How does a protein grip a patch of β-strands that offers greasy side chains and backbone hydrogen bonds in the middle, with charged loops all around? That is the problem posed by our target, a superoxide dismutase family protein, and the binder facing it is a nanobody. Every structure here is computed, and every effect comes from comparing predicted interfaces, with nothing measured.

The target sequence: MLSSGCISGCTTLFKPYEKRARAVLLPTAGNTARGTVAFVERADGMQVSYSIQGLAANRLYGFQIHEYGNCSVRDARSAGDVFALVKRLGKSTTDDPEGRMPDIRADANGVATGFIVVSDLALDGIRSVENRSIVILRLNNEASTVARRSAPRLACGVIRPQ

The starting nanobody: QVQLVETGGGLVQAGGSLRLSCAASGSTFSSYLMGWFRQAPGKEREFVATISRSGSNTYYADSVKGRFTISRDNGKNMVYLQMHSLKPEDTAIYYCAASKVIFSGSTSGIQYWGQGTQVTVSS

A model of the two together, with the target as the first chain:
């Protein structure tokens, strides 16, 4: 926050823009994956930090933001499809939707930790992921969005503002 | 298309400093996250640092935090990695990267890579 009336030679400390959200991921029926995903948006980017356990060791898992903030159905189908911006923004929808993030790898203890920096998603406006969901996918050598739509969903959590 | 060329690598004694530069050519440089990755012999390429499009936000691997500083100059299409307090463990080929998404856990999703520049830290 800048002090009013100061244009030159004035020093005012202010807090940089920052918005936060968090998802608590719980396992779907018959599964064990669980954890947290934290979102920190700043002026021109967002950090997505994850800590997920209960995965099979040394394997890759899908890591996606889904369109609906609803994990109530036992297999997480209530979360809908992966979040994607519509074509009206001039971007192709046949490539990777914005909600599809890099796959995560579980270590020898079945734990995946790390962070992702994104420039195309936010916690406000048309690109907002707030009140949507995070879903962990079991992968089967499939890369296409269509194939991932039917992949088993191992964990789900709603992205809540903090 | 973005083309990336790294310079500034070399041999340096432990505790020393080195500055890497990455020149970018092609359209829309300012629309990408820029980053540095490194690959030591026999190891996977690993995340070092990334910087937001405007340069206002920086992110670092724990192993380099406090010692390395990433910066960018969008007017000159340059990205820099200032390295201080270098250790033999920092010996690697350093790669400049550009992407819409940068992932600390892997090279997945990186759209453009440079050819790399060798940094060797002697003990």
């Amino acid at each position: 926050m800048l002090s009013s009336g100061c244009i030159s030679g004035c020093t005012t400390l202010f807090k940089p823009y920052e918005k936060r959200a968090r998802a608590v991921l719980l396992p779907t029926a018959g599964n064990t994956a669980r954890g947290t995903v934290a979102f920190v948006e700043r002026a021109d980017g967002m950090q997505v930090s994850y800590s997920i356990q209960g995965l099979a060791a040394n394997r890759l898992y899908g890591f996606q933001i889904h369109e609906y903030g609803n994990c109530s159905v036992r297999d997480a189908r209530s979360a809908g499809d992966v979040f994607a911006l519509v074509k009206r923004l001039g971007k192709s929808t046949t490539d990777d939707p914005e909600g599809r993030m890099p796959d995560i790898r579980a270590d020898a203890n079945g734990v995946a930790t790390g962070f992702i920096v994104v420039s195309d998603l936010a916690l406000d406006g048309i690109r907002s992921v707030e009140n949507r969901s995070i879903v962990i996918l079991r992968l089967n050598n499939e890369a296409s969005t269509v194939a991932r739509r039917s992949a088993p969903r191992l964990a789900c959590g709603v992205i809540r503002p903090q | 298309q973005v083309q990336l060329v790294e310079t500034g690598g070399g041999l340096v004694q432990a505790g020393g400093s080195l500055r890497l530069s990455c020149a970018a050519s092609g359209s829309t440089f300012s629309s990408y996250l820029m980053g540095w990755f490194r690959q030591a012999p026999g190891k996977e390429r690993e995340f070092v640092a990334t910087i937001s499009r405007s340069g206002s936000n920086t992110y670092y691997a724990d192993s380099v935090k406090g010692r390395f500083t990433i910066s960018r100059d969008n007017g000159k299409n340059m990205v820099y990695l200032q390295m201080h307090s270098l250790k033999p463990e920092d010996t690697a080929i350093y790669y400049c990267a550009a992407s819409k998404v940068i992932f600390s856990g892997s090279t997945s999703g990186i759209q453009y890579w440079g050819q790399g520049t060798q940094v060797t830290v002697s003990s």

Numbering runs sequentially along each chain and follows no antibody scheme. At the outset, the binder's CDR3 pairs its backbone with the target at Phe115, Val117 and Ser119, while CDR2 surrounds the target's Asp44 with hydrogen bonds. Each variant is built on the running best and compared with it.

We begin in CDR2. Bearing R53N, the binder is predicted to bind with about the same strength. Arg53 lies against the target's Ser119 and hydrogen-bonds through backbone to Asp44, whereas asparagine only grazes both. Those contacts seem dispensable, and the running best stands.

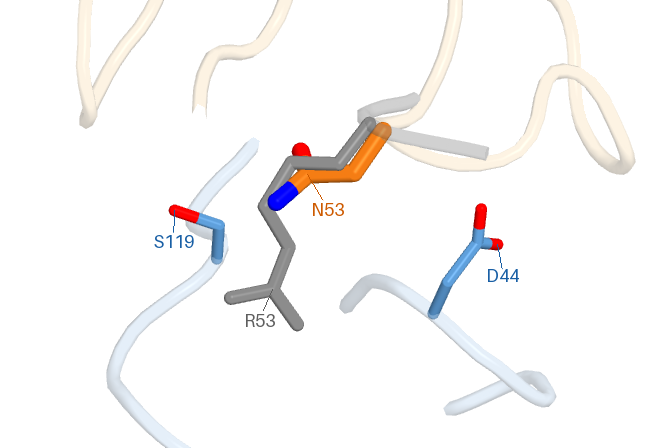
R53N beside the target's Asp44 and Ser119, with the old side chain gray, the new one orange and target residues blue. Only one of the repeated predictions is pictured each time, with dashes for its possible hydrogen bonds; a bond that most other predictions lack is treated as absent in the text.

There is reason to expect that G55I, in the same loop, makes binding far weaker. Gly55 hardly reaches the target's Asp44, yet with isoleucine no reliable pose emerges. Glycine permits backbone angles that a branched residue resists, so the loop's shape may be at stake.

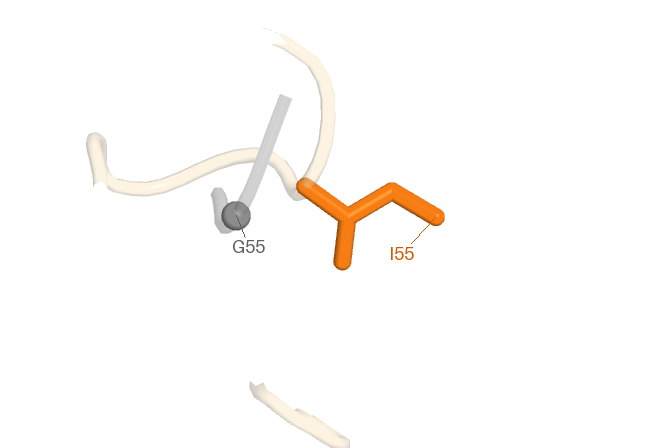
G55I, with no target residue near enough to draw.

Against the running best, the CDR1 variant L33W loses heavily on predicted affinity. Leu33 rests on the target's Val117, Val118 and Ser119. Tryptophan yields no trustworthy complex, perhaps because its rings cannot fit there.

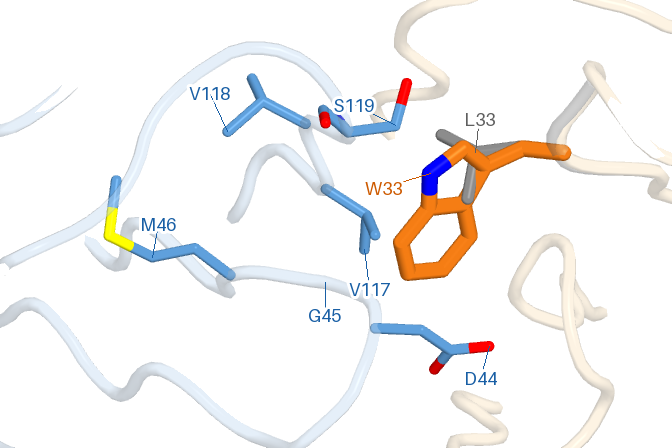
L33W laid onto the earlier pose, near target residues including Val117, Val118 and Ser119.

Incorporating I102M in CDR3 is expected to leave affinity about where it is. Isoleucine and methionine make the same backbone hydrogen bond to the target's Val117, which presumably explains the tolerance. Isoleucine stays.

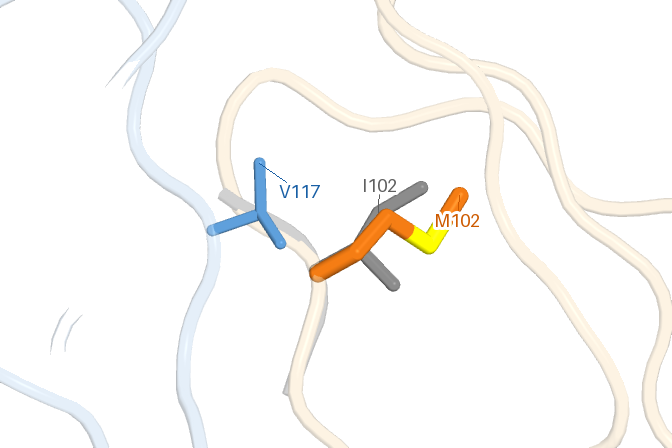
I102M beside the target's Val117.

Next door, F103L probably leaves the binder holding the target more tightly. Phe103 touches the target's Tyr50, Pro102, Asp103, Ile104 and Ile116, and leucine lets go of Asp103 and Ile104. Lost contacts hardly explain a gain, though a smaller residue may let the loop settle more easily. This becomes the running best.

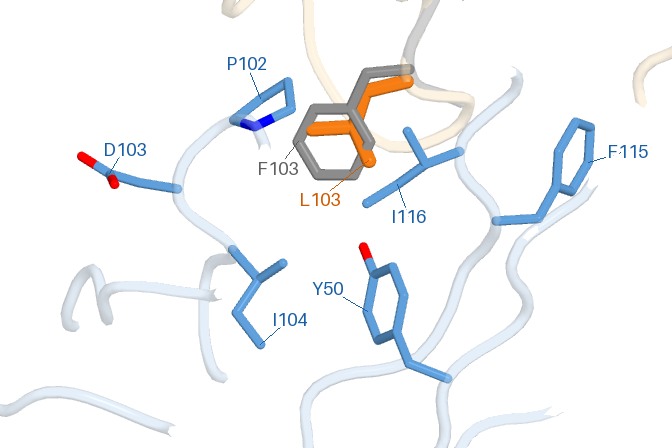
F103L among target residues including Tyr50, Pro102 and Ile116.

Bearing L33F, the binder is predicted to bind much less strongly. Leucine's fit against the target's Val117 and Ser119 gives way to a complex that cannot be placed with confidence. As with tryptophan, an aromatic ring seems too bulky.

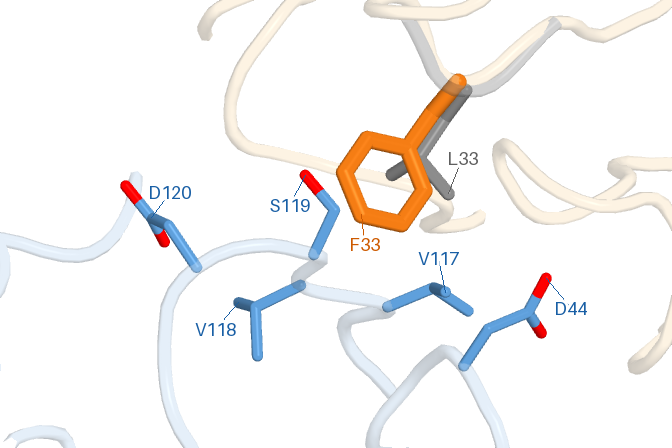
L33F laid onto the earlier pose, near target residues including Val117 and Ser119.

We can expect N57R, in CDR2, to make binding far weaker. Asn57 leans on the target's Arg42. Arginine does too, but it brings positive charge up to positive charge, and repulsion is the likely cost.

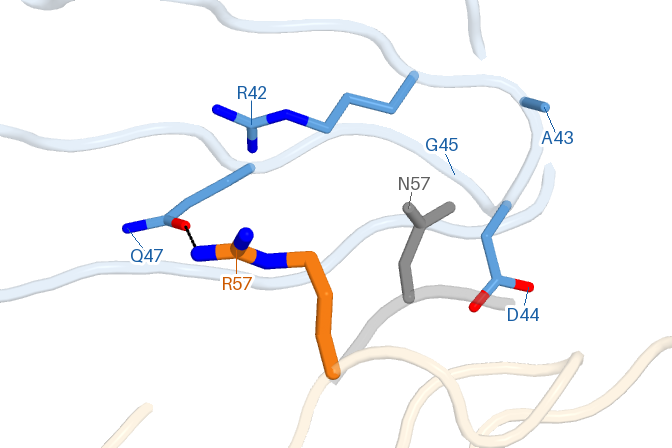
N57R near target residues including Arg42, Asp44 and Gln47.

The variant combining G55L and K100R loses badly to the running best on modelled affinity. Leu55, like glycine, only brushes the target's Asp44. In CDR3, the new arginine keeps lysine's hydrogen bonding to the target's Ser119, and adds a salt bridge to Asp120 and a bond to the backbone of the target's own Arg100. That looks attractive, and G55I makes position 55 the suspect, but we cannot separate the two changes.

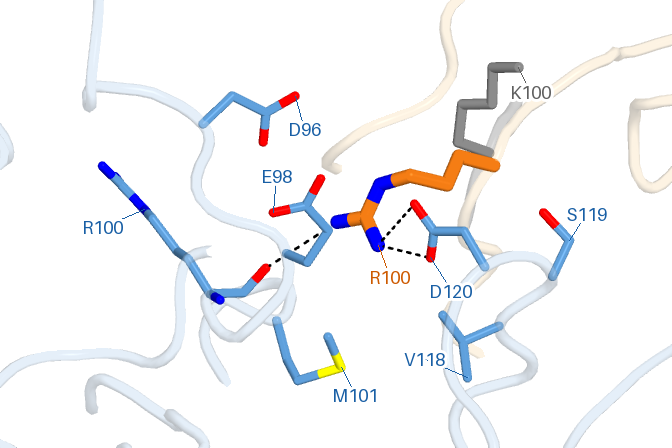
K100R near target residues including Arg100, Ser119 and Asp120.

Incorporating G105K and S108E together in CDR3 is predicted to boost affinity. Gly105 has no lasting contact, while lysine reaches the backbone of the target's Thr113. Glu108 keeps serine's contact with the target's Pro102, although it sits near the like-charged Asp103, and the binder's Leu103 slips off Tyr50. The longer reach along the strand may help, but the credit belongs to the pair, and both are carried forward.

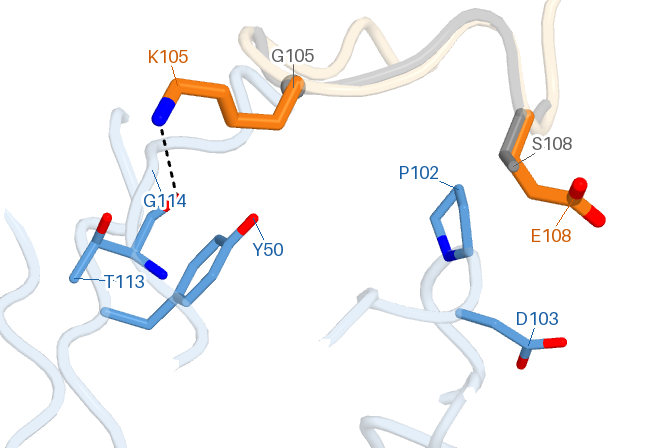
G105K and S108E near target residues including Pro102, Asp103 and Thr113.

Probably, the reversal L103F leaves binding about as tight. Phenylalanine adds the target's Tyr50 to leucine's contacts with Pro102 and Ile116, while the binder's Lys105 loses its bond to Thr113. These may cancel, so leucine's earlier advantage seems to depend on its neighbors. We keep leucine.

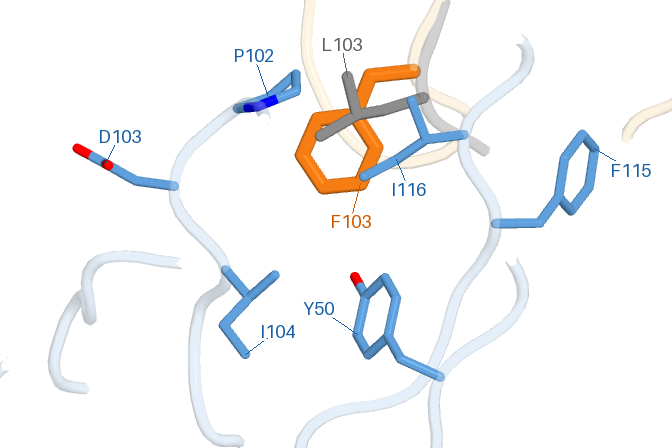
L103F among target residues including Tyr50, Pro102 and Ile116.

Bearing G55N, the binder is computed to bind less strongly. Glycine's faint touch on the target's Asp44 disappears, and asparagine finds no stable partner. The penalty is milder than isoleucine's, which fits asparagine's greater tolerance for glycine-like backbone angles.

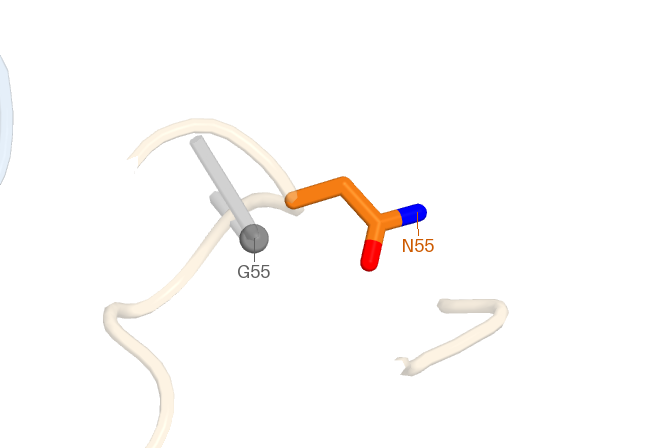
G55N, with no target residue in drawing range.

There is reason to expect that S104Y, in CDR3, weakens binding greatly. Ser104 nestles against the target's Phe115 and bonds to its backbone through both main chain and side chain. Tyrosine gives no dependable pose, plausibly because it cannot put a hydroxyl so close to the strand.

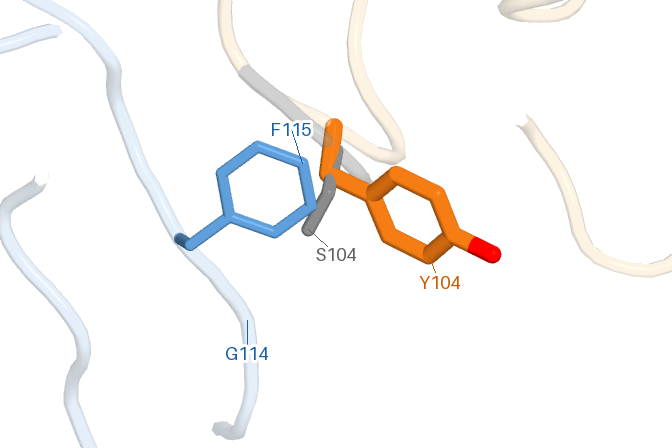
S104Y beside the target's Gly114 and Phe115.

Against the running best, the CDR2 variant Y59N falls far behind on predicted affinity. Tyr59 spreads across the target's Gln47, Phe115 and Val117. With asparagine the pose becomes uncertain, suggesting that a small amide cannot cover this largely hydrophobic surface.

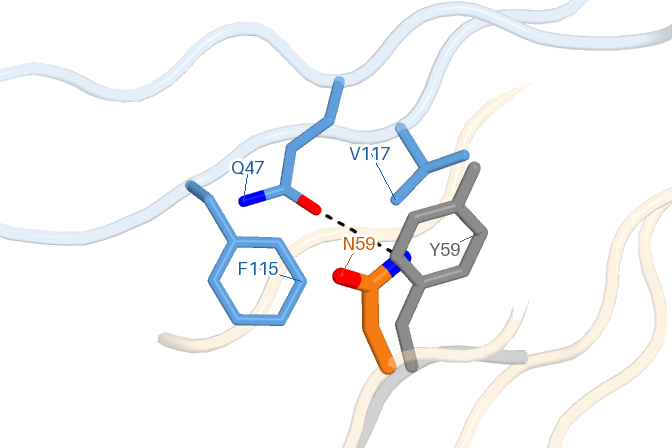
Y59N facing the target's Gln47, Phe115 and Val117.

Incorporating G55Y is expected to reduce affinity sharply. Tyrosine skims the target's Asp44 just as glycine does, so contacts offer no explanation. The likelier cause again lies in the shape of CDR2.

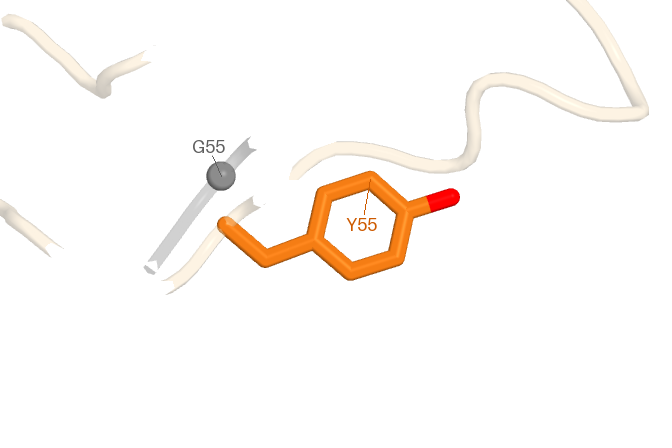
G55Y, with no target residue close enough to appear.

Y59F probably leaves the binder less tightly attached. Phenylalanine covers the same target residues as tyrosine, Gln47, Phe115 and Val117, and fares better than asparagine did. The ring seems to do much of the work, while the hydroxyl adds something the contacts do not reveal.

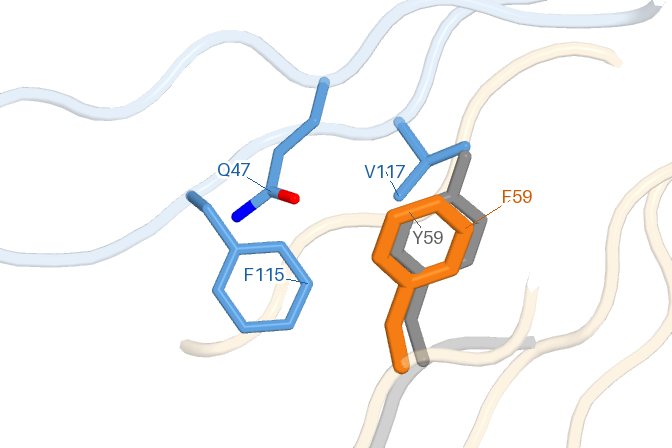
Y59F facing the target's Gln47, Phe115 and Val117.

Bearing both L103Y and G109Y in CDR3, the binder is predicted to bind less strongly. Tyr103 keeps leucine's contacts and adds hydrogen bonds to the target's Tyr50 and the backbone of Asp103. Tyr109, replacing a glycine with no regular partner, reaches that same backbone and Pro102. Meanwhile the binder's Lys105 loses its bond to Thr113, and Glu108 leaves Pro102 and Asp103. The new contacts may come at the price of a rearranged loop, though neither change can be blamed alone.

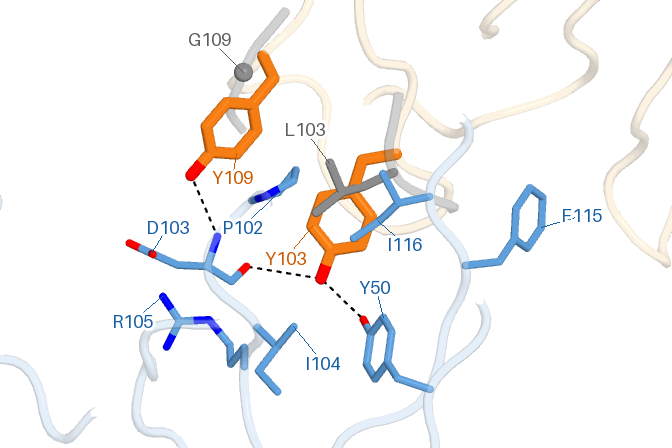
L103Y and G109Y near target residues including Tyr50, Pro102 and Asp103.

We can expect G109Q by itself to make binding weaker. Glutamine meets the target's Pro102, which glycine does not, and the binder's Leu103 regains Tyr50. But Glu108 again moves off Pro102 and Asp103, so a side chain at 109 may compete with its neighbor for room.

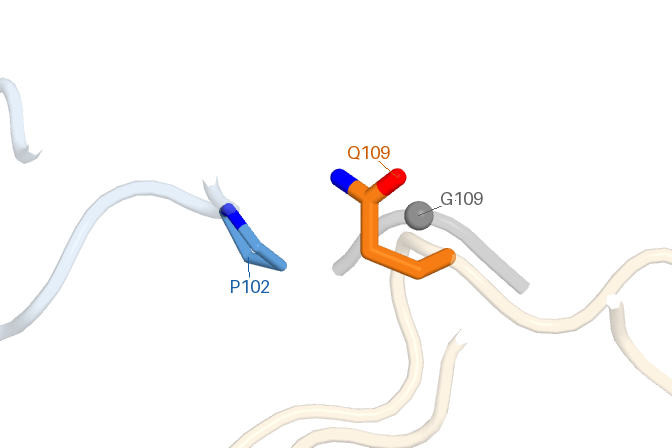
G109Q beside the target's Pro102.

Against the running best, the L103S variant wins on predicted affinity. Serine retains leucine's contact with the target's Pro102 and gives up Ile116, while the binder's Lys105 trades its hydrogen bond to Thr113 for packing against it. The contacts do not account for the gain, but bulk here appears unnecessary. Serine is kept.

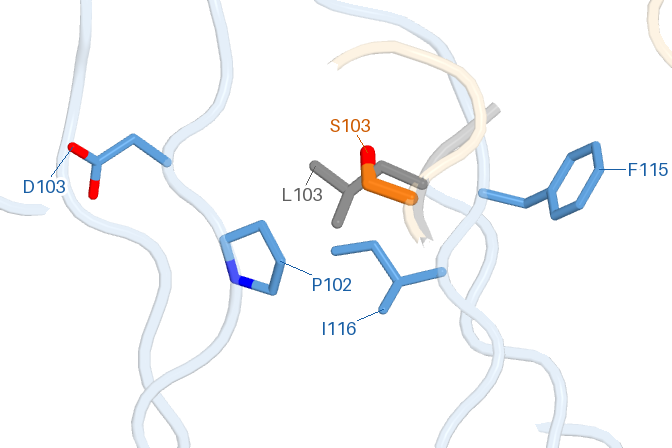
L103S near the target's Pro102, Asp103, Phe115 and Ile116.

That gives us the overall best design: QVQLVETGGGLVQAGGSLRLSCAASGSTFSSYLMGWFRQAPGKEREFVATISRSGSNTYYADSVKGRFTISRDNGKNMVYLQMHSLKPEDTAIYYCAASKVISSKSTEGIQYWGQGTQVTVSS

It differs from the start by F103S, G105K and S108E, all in CDR3, and is predicted to bind far more strongly, in a confidently modelled pose. In that complex, the binder's Lys105 lies against the target's Thr113 and Gly114. Its Glu108 forms a salt bridge with the target's Arg100 and bonds to the backbone of Asp103, still close to that residue's negative charge.

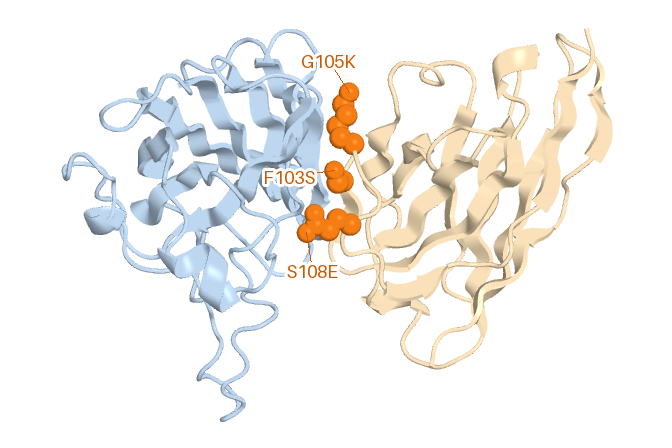
The whole final complex, with the target pale blue, the binder pale orange and the side chains that differ from the start as orange spheres.

So what does this target want? The predictions favor a CDR3 that pairs backbone with the target's Phe115, Val117 and Ser119, with a small serine at binder position 104 and either isoleucine or methionine at 102. Over the hydrophobic strand face, they favor tyrosine at binder position 59 and leucine at 33. Around the target's Asp44, they retain the binder's Ser52, Ser54, Ser56 and Asn57, with glycine at 55. Toward the target's Pro102 and Thr113, they favor serine at binder position 103, glycine at 109, and Lys105 and Glu108 as a pair.

They disfavor aromatic rings at binder positions 33 and 104, arginine facing the target's Arg42, and every replacement tried for Gly55, Tyr59 or Gly109. On this surface, an added contact is no guarantee of stronger predicted binding, and the shape of the loops appears to matter at least as much.